Engineer: The target is a DUF433 domain-containing protein from Sphingomonas: MTAPDRTPWDGIIVTDPDVCFGKVRIAGTRMYVDHLLEFIEYGGSIDSYLADYSHITRAQLQAALGFTRDLVAAKRNKLKGELRHG

The starting antibody Fv, numbered sequentially along each chain, is: VH: QVQLQESGPGLVKPSETLSLTCTVSGGSIFFHLWSWVRQPPGKGLEWIGYIQPPRSSGYNPSLKSRLTISVDMSKSQFSLTLSSATAADTAVYYCARDNPSLNTPAVAYWGQGTLVTVSS VL: DIVMTQSPLSLPVTPGEPASISCRSSQSLLLDKDIYLLAWYLQKPGQSPQLLIYLASNRASGVPDRFSGSGSGTDFTLKISRVEAEDVGVYYCMQDLQDSYTFGQGTRLEIK

Predicted structure:
């Protein structure tokens, strides 16, 4: 888990090394963030996901995507810093 | 109204590969977690593994080195192969639907089971 | 792997009497806060397993209210307030907290 200690995702996106082998998941479920991304990669849509998993809220899915976006942004900022020196 | 049906050979020779298919009807295979569970005659239940389409899977560590679970979305089927079969693999094999979310029962939809005997 | 241990393994019961089955896990089954990933199944003679209880205490659809589940942490109990003839079979607890799910050994309930 590389997310900041306190984020908008606190209490929504969780990980615990003793639960689900430490996979990043939606709190209260075994729904893994990386599986959601794979579902979308293979042509799934957020609307179809919500229709089939009606207990999952749009806010929870947006949190999973936002968490992922923040990880990507953190990686990009490191790369920008490196390019400035190069 | 999801229905699951196991199919495959009832007899497998030692050292050969045990192969089973589960056909899913009355619902989409794409959105759920699909499991195999087995039960040796007169003994308890043993979880084998799952696949969550398209590619996410988890395997029982004691079987992992011999085990493959795969899905065919176009046929609405998921399959089990267990290589190097031994008499210890003789069991009734069940396919089942698992739900990783908490709003529906966990493994609540089971096939009727099929006996596979590993014997010369 | 999480080891699930059931007690008793054999449970003869007089019809109309209560029954209680214990399940203990080798580690906590806590997912989050008050959520425990412990399920109970009944396998009647010649049938596939059927879900009775999920999340330690929730009855599955169609399960009579004489069945109840309780417990937390590592210790869980299935109770049948008044055993009926159709309750005969083998009861299993199961954890689904880890990607390597495990069952208890089973408890055979029989009518005396």

Analyst: Every structure here is computed, so each effect on binding is a prediction rather than a measurement.

Engineer: What does the first step, heavy S101A in CDR-H3, do?

Analyst: It is a predicted gain and becomes the template. The serine hydrogen-bonds to target H55, whereas alanine rests against target M31 and Y53. A small nonpolar group may suit those neighbors well enough to outweigh the lost bond, along with heavy R55's lost salt bridges to target E38 and E41.

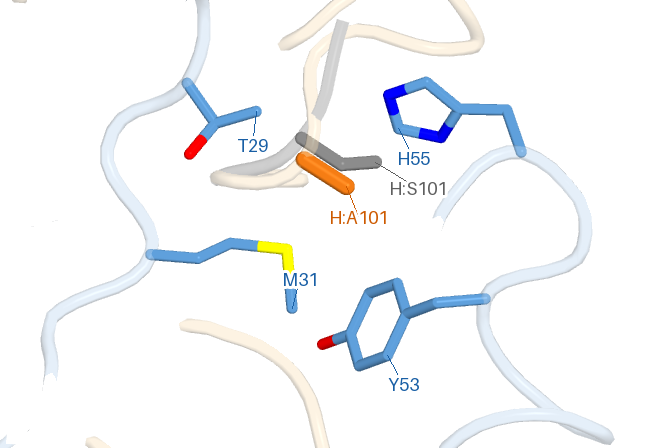
Heavy S101A, with the old side chain gray, the new one orange, and target T29, M31, Y53 and H55 blue. The close-ups each come from a single predicted structure, whose polar contacts are dashed; the text goes by what most predictions agree on, which may be fewer bonds.

Engineer: And heavy Q52Y, in CDR-H2?

Analyst: That is predicted to weaken binding, so the template stays. Both side chains lie against target H35, but with tyrosine, heavy P53 loses its backbone hydrogen bond to that histidine, and heavy F31 leaves target Y49 and Y53. Heavy R55's salt bridges return, yet the ring seems to unsettle its neighbors.

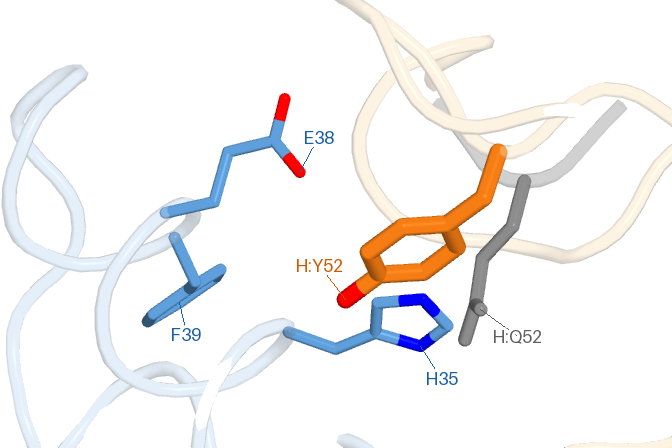
Heavy Q52Y beside target H35, E38 and F39.

Engineer: What about heavy P100A, in CDR-H3?

Analyst: It is a predicted loss and is dropped. Proline touches target R30 and M31 and makes a backbone hydrogen bond with R30. Alanine keeps only the touch on R30, perhaps because the proline ring helps hold the loop in shape.

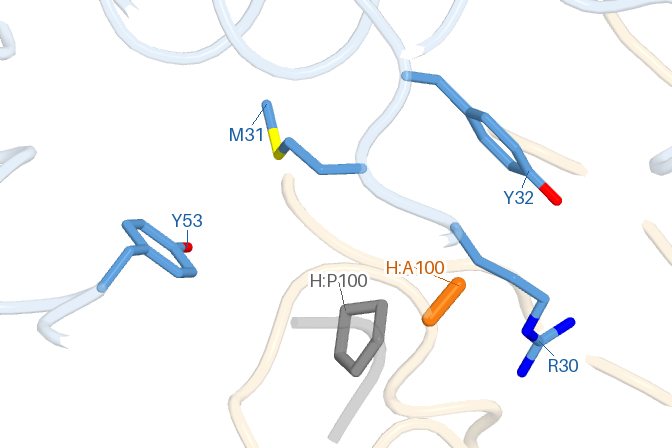
Heavy P100A with target R30, M31, Y32 and Y53.

Engineer: How does light L31T, in CDR-L1, fare?

Analyst: It is far less likely to bind, by the model, and is rejected. Leucine nestles against target R25, G28 and T29, with its backbone hydrogen-bonded to R25. Threonine yields no reliable complex, so I can only infer that a shorter, polar side chain fills that spot poorly.

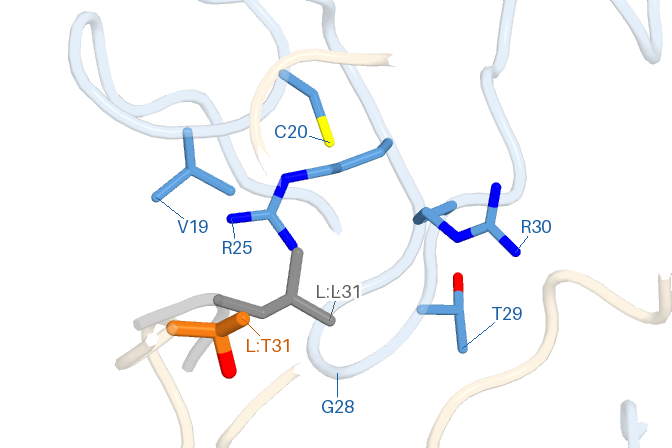
Light L31T among target V19, C20, R25, G28, T29 and R30.

Engineer: And light L31Y at the same position?

Analyst: That is a large predicted loss, also rejected. Again the model cannot place the antibody with confidence. With both a smaller and a larger replacement failing, the surface around target G28 and T29 appears to favor leucine's size and nonpolar shape.

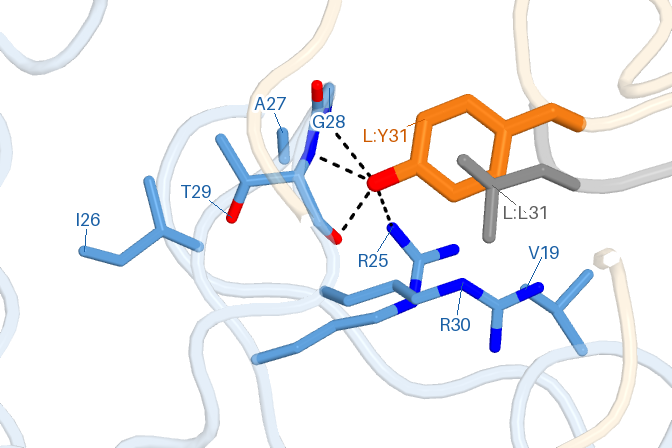
Light L31Y among target V19, R25, I26, A27, G28, T29 and R30.

Engineer: What comes of heavy F31M + H32K + P53S + P105A, across the three heavy loops?

Analyst: The combination is predicted to bind more tightly and becomes the template. The antibody shifts on the target. Heavy M31 keeps phenylalanine's contact with target F39 and backbone bond to Y53, but trades packing on Y49, D52 and Y53 for E38. Heavy K32 forms a salt bridge with target D52, where histidine only grazed Y53.

Heavy S53 hydrogen-bonds to target E38 and touches Y42, replacing proline's backbone bond to H35. Heavy A105 brushes target R30, where proline had no lasting contact. The new charge pair could help, but this step cannot credit any single mutation.

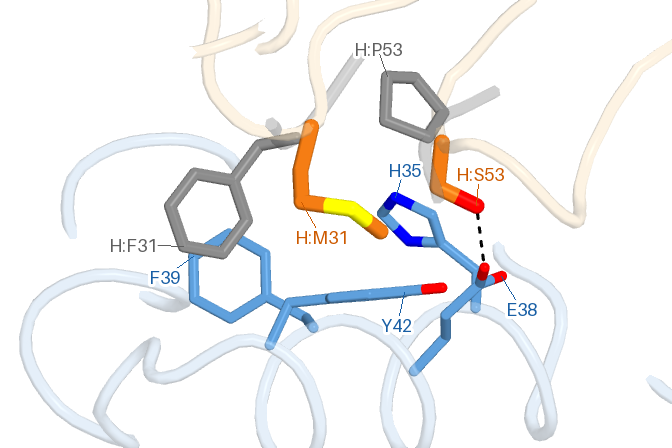
Heavy F31M + P53S with target H35, E38, F39 and Y42, the old binder laid onto the new pose.

Engineer: Then heavy K32Y + P54V + R55N with light I35T?

Analyst: The set is predicted to weaken binding greatly and is discarded. The pose moves, and the salt bridges from heavy K32 to target D52 and from heavy R55 to target E41 disappear. Heavy position 54 gives up target Y42 and just skims E38, while light position 35 leaves target G28. Removing two positive charges facing acidic residues is a plausible cause, though the effects are entangled.

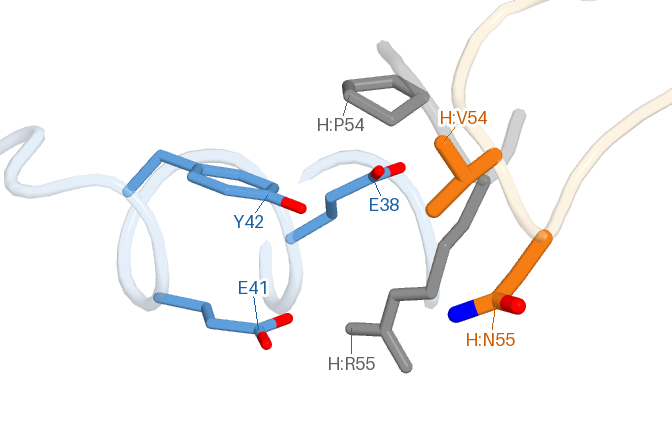
Heavy P54V + R55N near target E38, E41 and Y42.

Engineer: What does heavy F30N do in CDR-H1?

Analyst: Predicted binding is about the same, and the template keeps phenylalanine. Its ring covers target F39, Y42 and G44, while asparagine makes no lasting contact. New contacts from heavy Y50 to target H35 and from heavy R55 to target E38 may compensate.

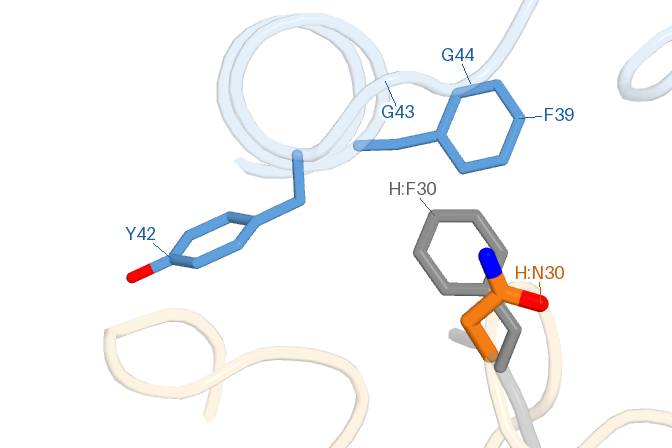
Heavy F30N near target F39, Y42, G43 and G44.

Engineer: And light S100P, in CDR-L3?

Analyst: The model makes it less likely to bind, so serine stays. Serine sits against target F21, and proline loses that contact. Heavy P100 also moves from target D52 and H55 toward R30, which suggests that constraining this light loop disturbs CDR-H3 too.

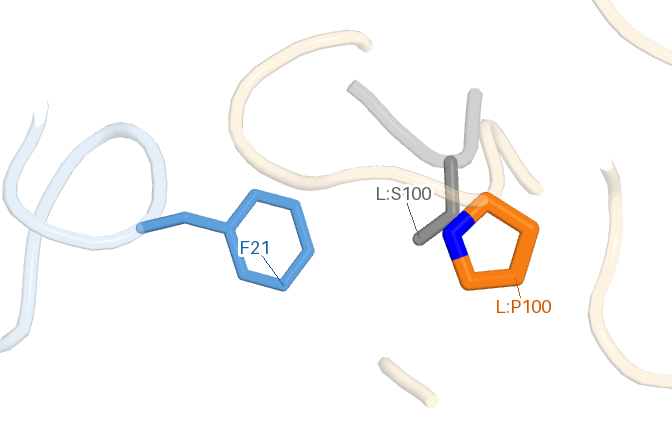
Light S100P beside target F21.

Engineer: What happens with heavy S53A?

Analyst: There is no clear predicted change, and the template stands. Alanine loses the hydrogen bond to target E38 and the contact with Y42, and simply leans on E38. Serine's hydroxyl therefore looks dispensable.

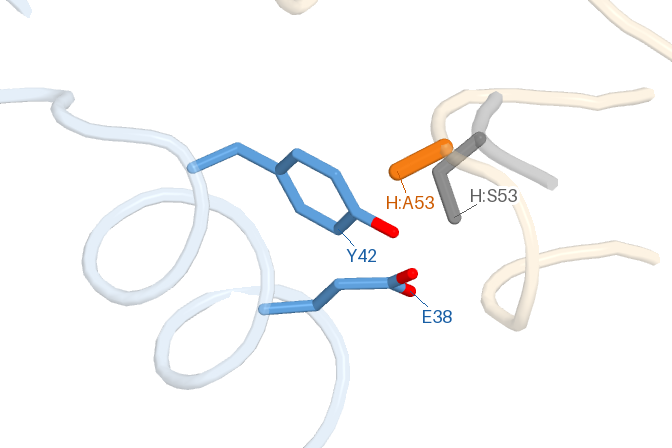
Heavy S53A with target E38 and Y42.

Engineer: And heavy M31F, restoring the starting residue?

Analyst: It comes out about even in the prediction, so methionine remains. Phenylalanine keeps the contacts with target E38 and F39 and the backbone bond to Y53, and adds H35 and Y42. Either hydrophobic side chain seems to serve, so methionine is unlikely to explain the earlier combined gain.

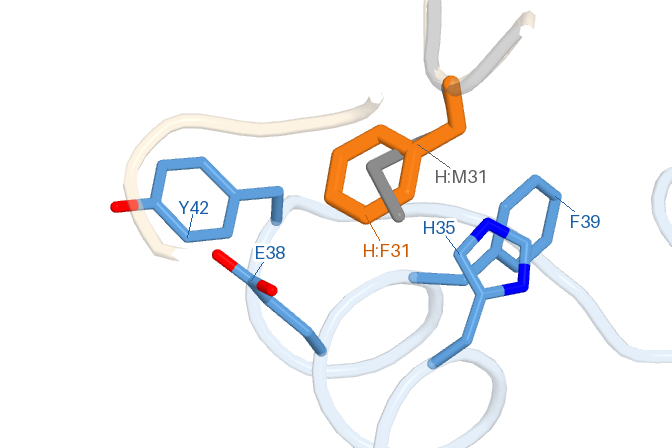
Heavy M31F against target H35, E38, F39 and Y42.

Engineer: How about heavy S53N?

Analyst: Predicted binding holds steady, and the mutation is not adopted. Like serine, asparagine hydrogen-bonds to target E38 and touches Y42. Taken with alanine, this suggests the position accepts various small, uncharged residues.

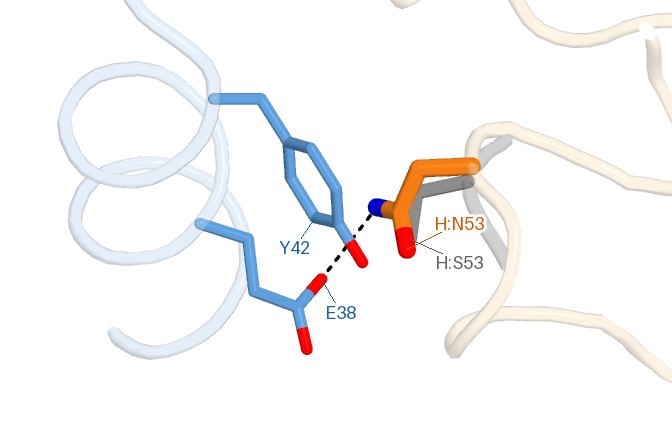
Heavy S53N with target E38 and Y42.

Engineer: What about its neighbor, heavy P54D?

Analyst: That variant is predicted to bind far more weakly and is rejected. Proline rests on target Y42, whereas aspartate puts a negative charge close to target D34 and E38. Heavy R55 also loses its salt bridge to target E41. Repulsion from this acidic patch probably adds to the cost of losing proline's packing.

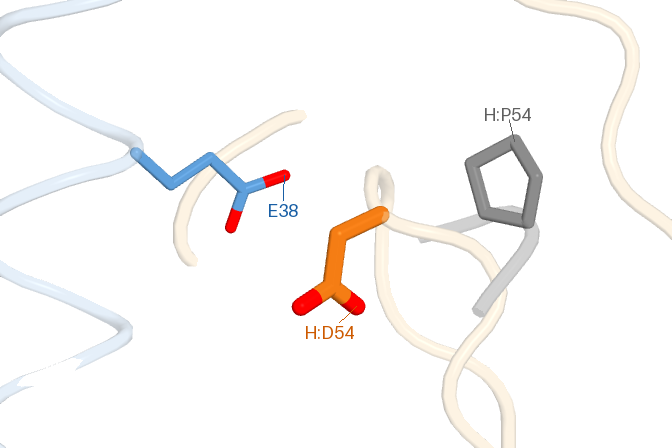
Heavy P54D beside target E38, the old binder laid onto the new pose.

Engineer: What does light I35T, in CDR-L1, do alone?

Analyst: The prediction is essentially unchanged, and isoleucine stays. Threonine gives up the contact with target G28 at no evident cost. That points to the heavy mutations as the source of the large predicted loss when they accompanied it.

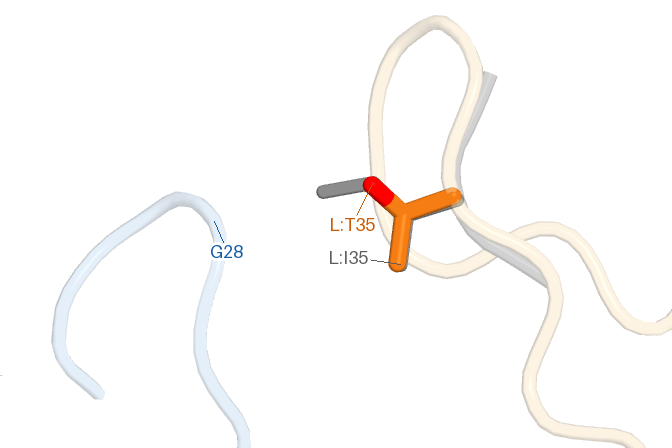
Light I35T near target G28.

Engineer: And heavy F30W?

Analyst: It brings a predicted loss and is set aside. Tryptophan still meets target F39 and Y42 but loses G44, while heavy S53 leaves target Y42 and light S100 leaves target F21. Since asparagine is tolerated here, awkward bulk is a likelier cause than the missing G44 contact.

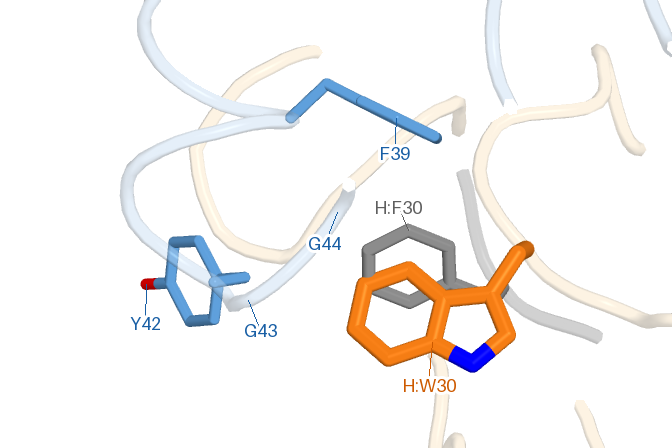
Heavy F30W near target F39, Y42, G43 and G44.

Engineer: How does heavy Q52Y fare on the current template?

Analyst: Here it is predicted to strengthen binding, and it becomes the template. Glutamine hydrogen-bonds to target H35, while tyrosine both lies against that residue and bonds to its backbone. Heavy S56 also gains a hydrogen bond to target E38. On the earlier template, tyrosine cost heavy P53 its bond to H35. With that proline replaced and the pose shifted, the ring may now fit better.

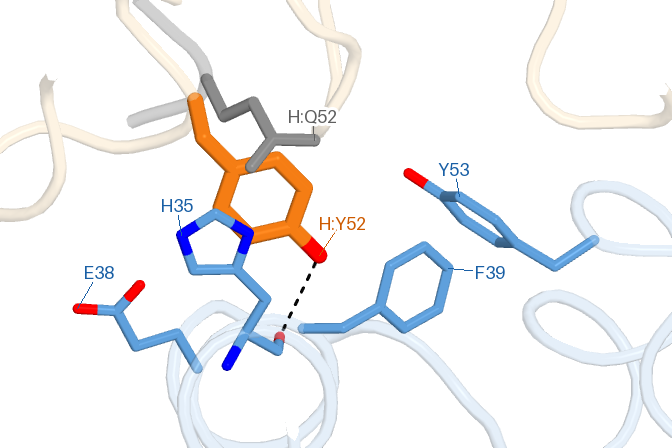
Heavy Q52Y with target H35, E38, F39 and Y53.

Engineer: What about light D32L, in CDR-L1?

Analyst: It is neutral by the model, so aspartate stays. Leucine still touches target G28 but loses the hydrogen bond to its backbone and the salt bridge to R25. New contacts from light Q98 to target P17 and D18 may offset this.

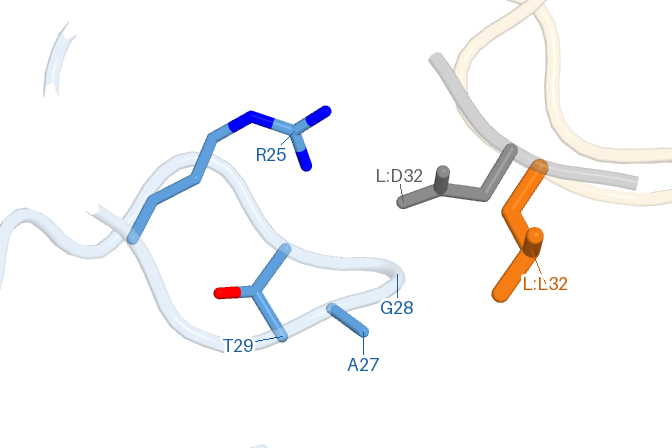
Light D32L with target R25, A27, G28 and T29.

Engineer: Which design is best overall?

Analyst: The one carrying heavy F31M + H32K + Q52Y + P53S + S101A + P105A, with the light chain unchanged. It is a large predicted gain over the start, with a confidently modeled interface: VH: QVQLQESGPGLVKPSETLSLTCTVSGGSIFMKLWSWVRQPPGKGLEWIGYIYSPRSSGYNPSLKSRLTISVDMSKSQFSLTLSSATAADTAVYYCARDNPALNTAAVAYWGQGTLVTVSS VL: DIVMTQSPLSLPVTPGEPASISCRSSQSLLLDKDIYLLAWYLQKPGQSPQLLIYLASNRASGVPDRFSGSGSGTDFTLKISRVEAEDVGVYYCMQDLQDSYTFGQGTRLEIK

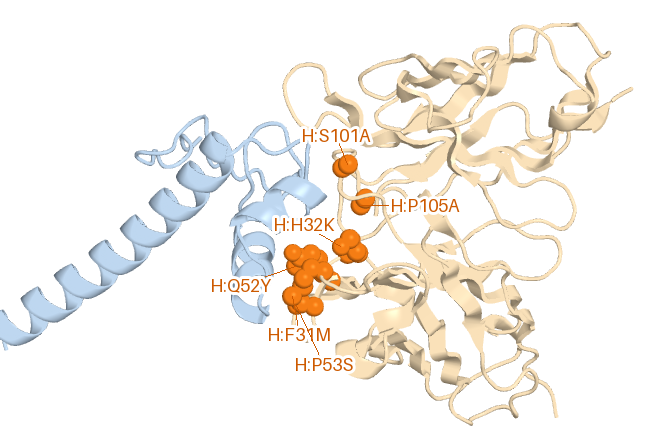
The whole final complex, with the target pale blue, the binder pale orange and side chains that differ from the start as orange spheres.

Engineer: So what does this target want from a binder?

Analyst: The predictions favor leucine at light 31, against target R25 and T29, and a small alanine at heavy 101. They favor proline at heavy 100 and serine at light 100. Tyrosine at heavy 52 suits target H35, but only with the remodeled heavy loops.

Around the target's acidic residues, they favor heavy K32 facing D52, heavy R55 facing E41 and heavy P54 resting on Y42, though neither positive charge is tested alone. Light D96 and D99 pair with target R30, also without a direct test.

There is more freedom elsewhere. Heavy 31 takes methionine or phenylalanine, heavy 53 takes small uncharged residues, and the side-chain contacts of heavy 30, light 32 and light 35 look replaceable. The predictions disfavor a negative charge at heavy 54, tryptophan at heavy 30, proline at light 100, and threonine or tyrosine at light 31.